Substitutions in a minibinder against an HPt domain protein

The starting design was a 79-residue minibinder that laid two helices against its target, an HPt domain-containing protein from unclassified Lachnospiraceae. Every structure and binding outcome here was computed rather than measured.

Target sequence: MTVQEFYEEVGGDYNDIMSRLRTEERIKKFAGMFTRDESYNTLIRCVNEGDADEAFRAAHTMKGMCQNMAFTRLYQSSHAITEILRGKDMDGAKQMLDTVTEDYNIVIAGIQKLLA

Starting design: DEELEEEIKEIKRTGDELLDAVLEEYEKAMEEIEEKEDVDEEEKEELRKATFKFFFKILMIITEIAKLMVRAVKKKMKQ

Structure prediction before any mutation:
């Protein structure tokens, strides 16, 4: 799959990431690095455990990573849950987890296909 | 303006060189972590996380600075 097809599939902004990283080879390297980020796992765990402060930090970190990679769809759900957690609405955060997980899994599966 | 276009090309080339150099250093740092024999897997994982966070932030700062510098030059071209 091409980098452009990957960005279309995950709901990202290909033009933005190309303007930033300038080559598809670099985009692939950064995408591989993104899979090492633990923010998603921390977010899920901390929301389920009721640790609002750590959940917020994880969501905020993931939002920033998505902005940097131009993963617009996952950025939007990460931003939404970040704002819910800023307000310490843990029930709202739990309700949002399925959306964040869907968007995250799309990105991870897409990266696996891109780098295969 | 031809001089400003060359300035943009130089900014991009410098940014590219820095990105590639830092990516190479990241890969070396990760390999060194894997080669440690006096550190258990839990400690290695903490080192991997810290190394990832540090290098990714540096890489994104480089891209942001280069983007801002190109934007500033392009703004002069429109004036």
């Amino acid at each position: 799959m091409t980098v452009q097809e990957f960005y279309e599939e995950v709901g990202g902004d290909y033009n933005d990431i190309m303007s930033r990283l300038r080559t598809e080879e670099r985009i692939k390297k950064f995408a591989g690095m993104f899979t090492r980020d633990e923010s998603y796992n921390t977010l899920i765990r901390c929301v389920n455990e009721g640790d609002a402060d750590e959940a917020f930090r994880a969501a905020h970190t993931m939002k920033g990573m998505c902005q940097n990679m131009a993963f617009t769809r996952l950025y939007q759900s990460s931003h939404a849950i970040t704002e819910i957690l800023r307000g310490k609405d843990m029930d709202g955060a739990k309700q949002m987890l399925d959306t964040v997980t869907e968007d995250y899994n799309i990105v991870i599966a897409g990266i696996q296909k891109l780098l295969a | 303006d031809e001089e400003l276009e060359e300035e943009i090309k130089e900014i991009k080339r410098t940014g590219d060189e820095l990105l590639d150099a830092v990516l190479e250093e990241y890969e070396k740092a990760m390999e060194e972590i894997e080669e440690k024999e006096d550190v258990d897997e839990e400690e290695k994982e903490e080192l991997r996380k810290a190394t990832f966070k540090f290098f990714f932030k540096i890489l994104m700062i480089i891209t942001e600075i280069a983007k801002l510098m190109v934007r500033a030059v392009k703004k002069k071209m429109k004036q």

On the binder's first helix, D16 and D20 formed salt bridges with target R26, and D16 also paired with target R22. The second helix set F52, F56, L59 and M60 against a hydrophobic patch made of target F30, M33, M65 and M69. Each candidate was built on, and compared with, the best design so far, called the template.

Predicted binding deteriorated after L59F. The binder's leucine had rested against target F30 and M33, while the phenylalanine version could not be placed reliably. An aromatic ring may have been too bulky for that space.

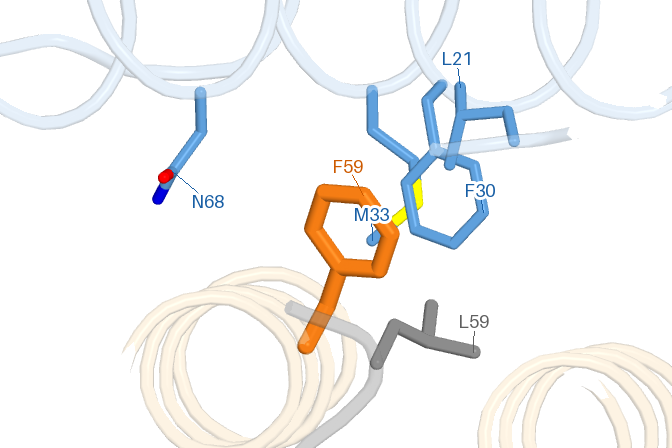
L59F beside target L21, F30, M33 and N68, with the old side chain gray, the new one orange and target residues blue. The close-ups each come from a single predicted structure, whose polar contacts are dashed; the discussion ignores those that don't recur across predictions.

Given D16I, the candidate was expected to fall far short of the template. Isoleucine could not replace the aspartate's salt bridges to target R22 and R26, and no dependable binding arrangement emerged. Those arginines probably needed an acidic partner.

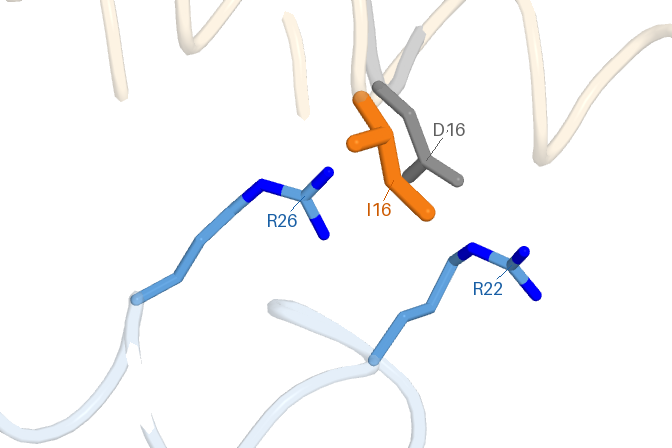
D16I laid onto the earlier design's pose, with target R22 and R26.

The L19H candidate showed poorer predicted binding. This first-helix leucine had lain against target R26, and with histidine the binder's position became uncertain. A polar ring may be a poor match for the hydrocarbon stem of an arginine.

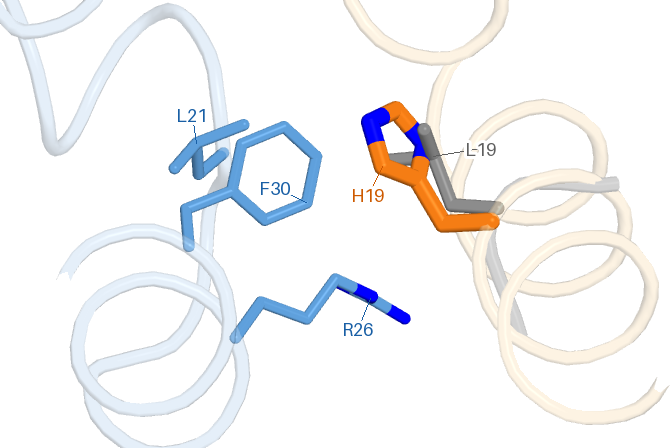
L19H laid onto the earlier design's pose, with target L21, R26 and F30.

Modelled binding improved after G15Q. Glycine, on the first helix, had made no consistent contact, whereas glutamine reached across to hydrogen-bond with the backbone of target R20. That bond, perhaps helped by glutamine's greater preference for helices, apparently outweighed the loss of packing between binder T63 and target R20. This candidate became the template.

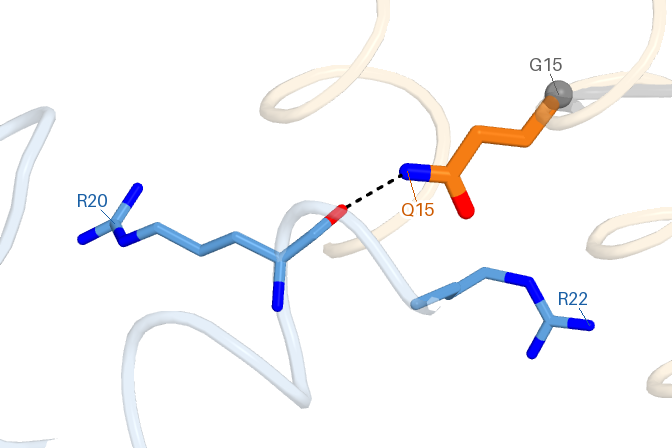
G15Q with target R20 and R22.

With T63S, the binder was expected to fall short of the new template. The second-helix threonine had only grazed target R20 and L21, while serine settled against R20 and hydrogen-bonded to its backbone. But the binder shifted, and its F52 traded target R36 and D37 for F30. The rearrangement may have cost more than the bond returned.

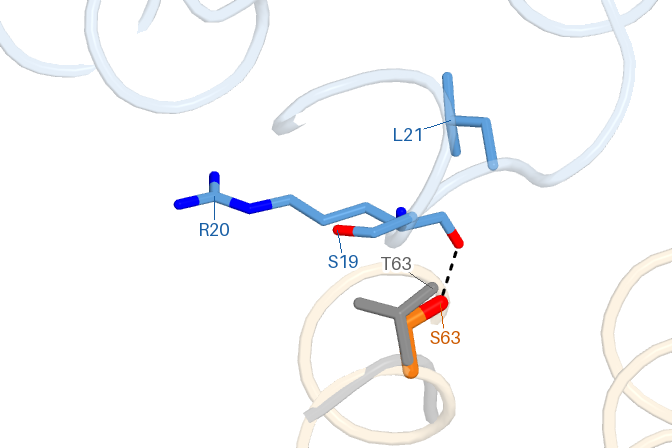
T63S with target S19, R20 and L21, the old binder laid onto the new pose.

The R48K candidate showed essentially unchanged binding in the prediction. Either residue put a positive charge on the second helix near target R36, so any repulsion presumably persisted. The template kept its arginine.

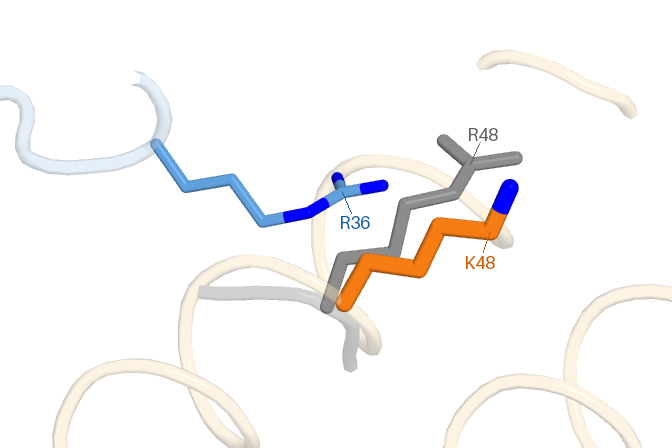
R48K with target R36.

Computed binding deteriorated sharply after E45L. This second-helix glutamate had no stable contact with the target in the template, yet leucine left the binder without a convincing placement. The contacts did not explain the loss.

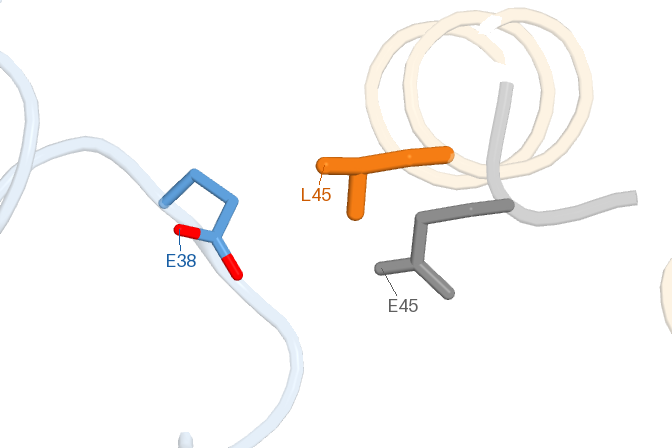
E45L with target E38.

Given Y26W, the candidate was expected to bind less well than the template. Both tyrosine and tryptophan leaned from the first helix onto target M33. The larger ring gained no new partner, and the contacts offered no clear reason for the decline.

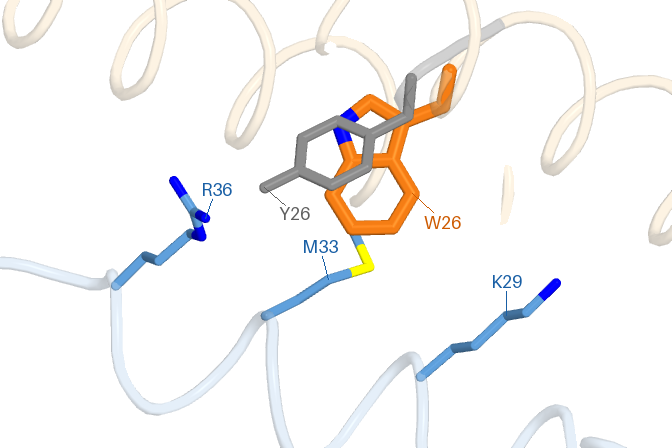
Y26W with target K29, M33 and R36.

The L19R candidate showed poorer modelled binding. Where leucine had touched target R26, arginine hydrogen-bonded to the backbone of target S19 and brought its positive charge up against target R20. The binder moved, and its Q15 lost the backbone bond to R20. Together with the histidine result, this suggested that position 19 suited a nonpolar side chain.

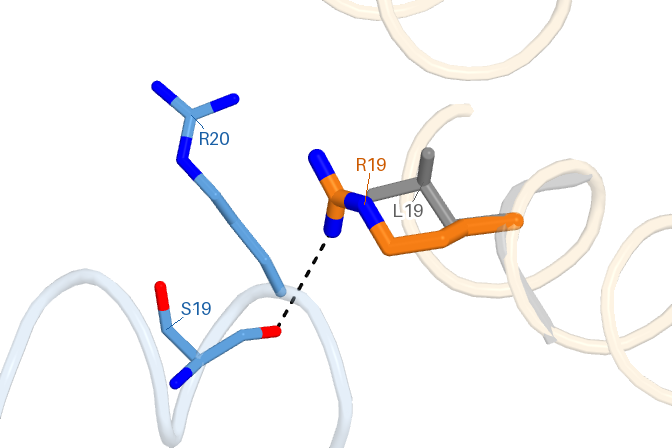
L19R with target S19 and R20, the old binder laid onto the new pose.

Predicted binding weakened after L59V. Leucine had spanned target F30 and M33, but the shorter valine reached only F30, and binder M60 lost its own contact with that ring. Since phenylalanine had also fared worse, the site seemed to favor leucine's size and shape.

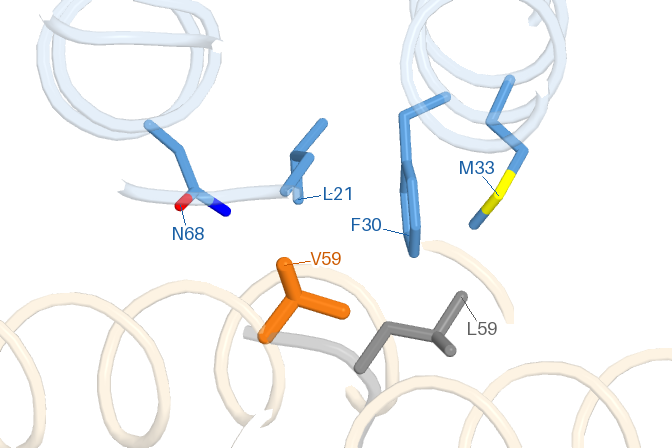
L59V with target L21, F30, M33 and N68.

With D20W, the binder was expected to fall well below the template. The substitution replaced a salt bridge to target R26 with a large neutral ring, and the complex could no longer be modelled with confidence. As at binder position 16, losing an acid beside this arginine was a likely cause, though bulk may have contributed.

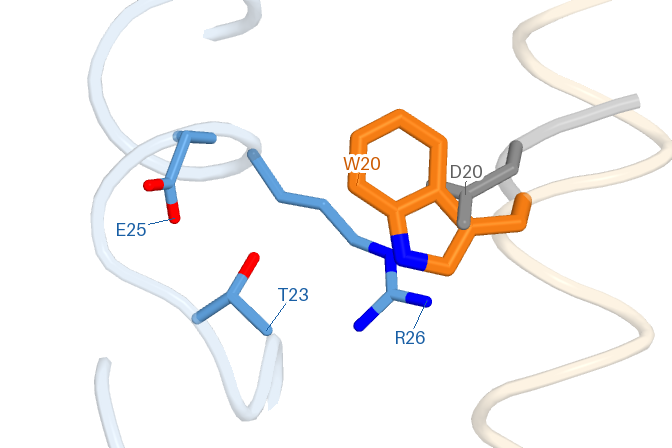
D20W with target T23, E25 and R26.

The K49Q candidate showed better predicted binding. The second-helix lysine had lain against target E38 without forming a salt bridge. Glutamine kept that contact and added a hydrogen bond to the backbone of target R36, which plausibly accounted for the gain. The template now carried G15Q+K49Q.

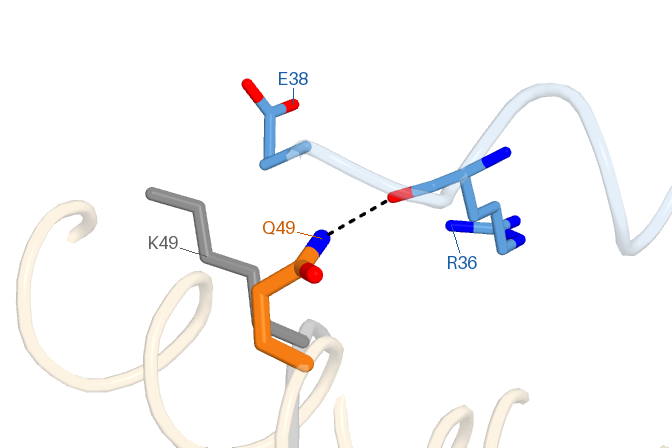
K49Q with target R36 and E38.

Computed binding deteriorated after K67L. The second-helix lysine had sat near the similarly charged target R20, and leucine made an uncharged contact there instead. Elsewhere, binder K12 and Q15 gained hydrogen bonds to target R22, but binder D16 and F56 lost packing against target R22 and F30, respectively. Those losses may have outweighed any relief from repulsion.

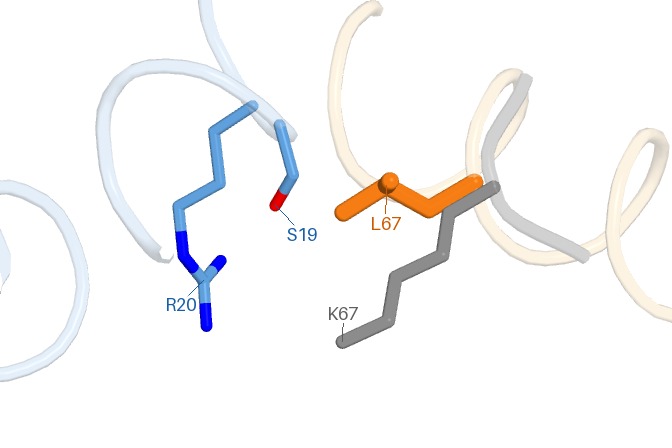
K67L with target S19 and R20.

Given L23D, the candidate was expected to fall far short of the template. The first-helix leucine had nestled among target R26, K29 and F30. Aspartate formed salt bridges with R26 and K29 but let go of F30, while binder D16 lost its bridge to R26. The new acid seemed to compete with an existing one while sacrificing hydrophobic contact.

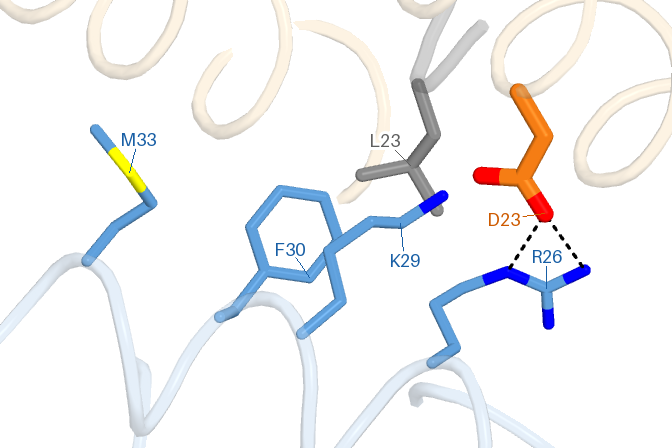
L23D with target R26, K29, F30 and M33.

The M30W candidate showed much poorer modelled binding. Methionine and tryptophan both met target R36 from the first helix, and binder R48 no longer sat close to that arginine. Neither observation accounted for so large a drop.

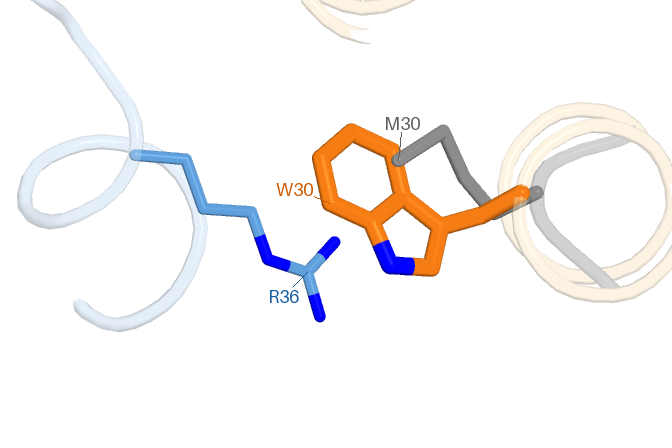
M30W with target R36.

Predicted binding declined after Q15N. Asparagine carries the same amide as glutamine on a chain one carbon shorter, and it lost the hydrogen bond to the backbone of target R20 without finding another partner. Like glycine, it apparently lacked the reach.

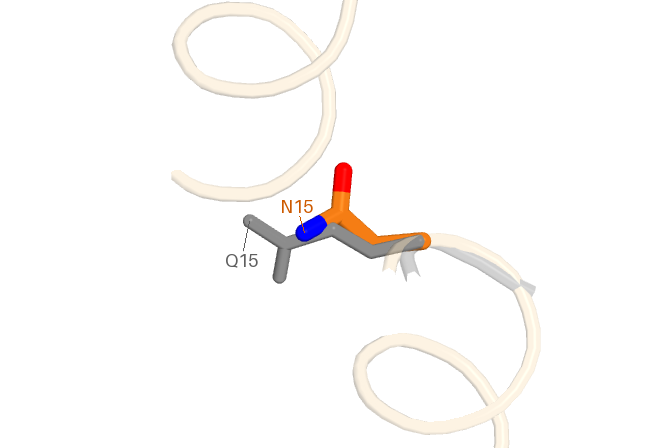
Q15N, with the old binder laid onto the new pose.

With E45K, the binder was expected to trail the template by a wide margin. In this template the glutamate lay near target E38, so reversing its charge might have created an attraction, but lysine made no lasting contact. Both replacements at position 45 had been costly, hinting at a role the contacts did not reveal, perhaps in the binder's own stability or overall charge.

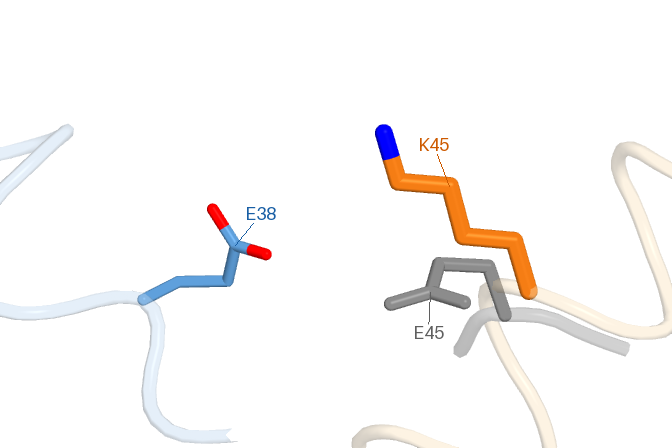
E45K with target E38.

The F56W candidate showed better computed binding. Phenylalanine had touched target F30, M33, M65, N68 and M69, and tryptophan retained all but the polar N68. Binder T63 gained a hydrogen bond to target R20, although binder D16 and L23 lost some packing. The broader ring probably filled the hydrophobic patch more fully, and the substitution was kept.

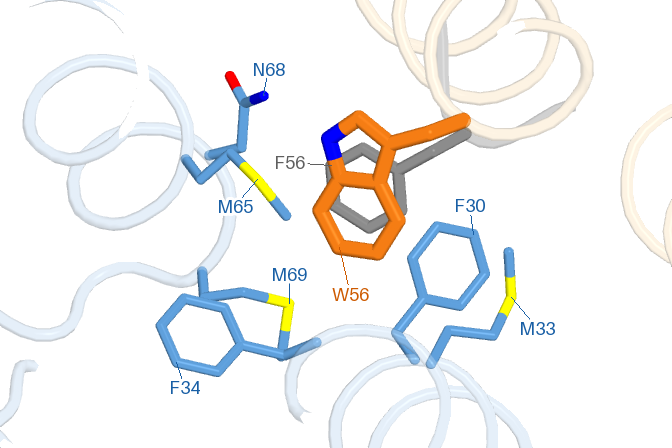
F56W with target F30, M33, F34, M65, N68 and M69.

The best design overall was G15Q+K49Q+F56W. It was predicted to bind far better than the starting design, with a confidently modelled interface.

Final design: DEELEEEIKEIKRTQDELLDAVLEEYEKAMEEIEEKEDVDEEEKEELRQATFKFFWKILMIITEIAKLMVRAVKKKMKQ

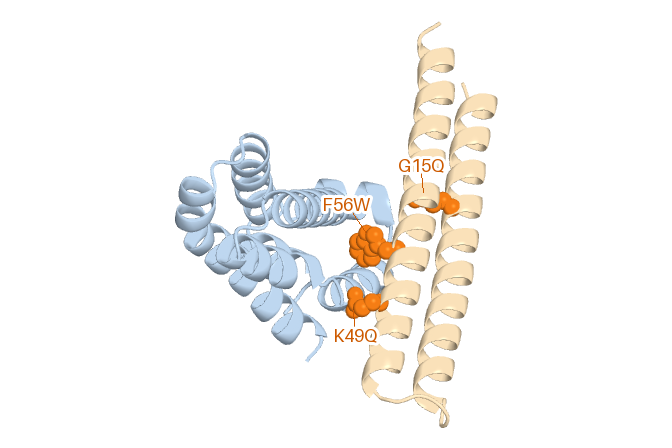
The whole final complex, with the target pale blue, the binder pale orange and side chains that differ from the start as orange spheres.

For this target, the predictions favored a closely fitted hydrophobic center, with binder F52, W56, L59 and M60 covering the patch around target F30, M33, M65 and M69, supported by L19, L23 and Y26 on the first helix. Beside it, they favored acids at binder positions 16 and 20 facing the target's R22 and R26, and glutamines at 15 and 49 able to reach the target backbone at R20 and R36.

Extra aromatic bulk helped at binder position 56 but was disfavored at 20, 26, 30 and 59. The predictions also argued against polar or charged replacements for the binder's L19 and L23, shorter side chains at 15, 59 and 63, and the assumption that E45 or K67 could be replaced simply because each sat near a like charge.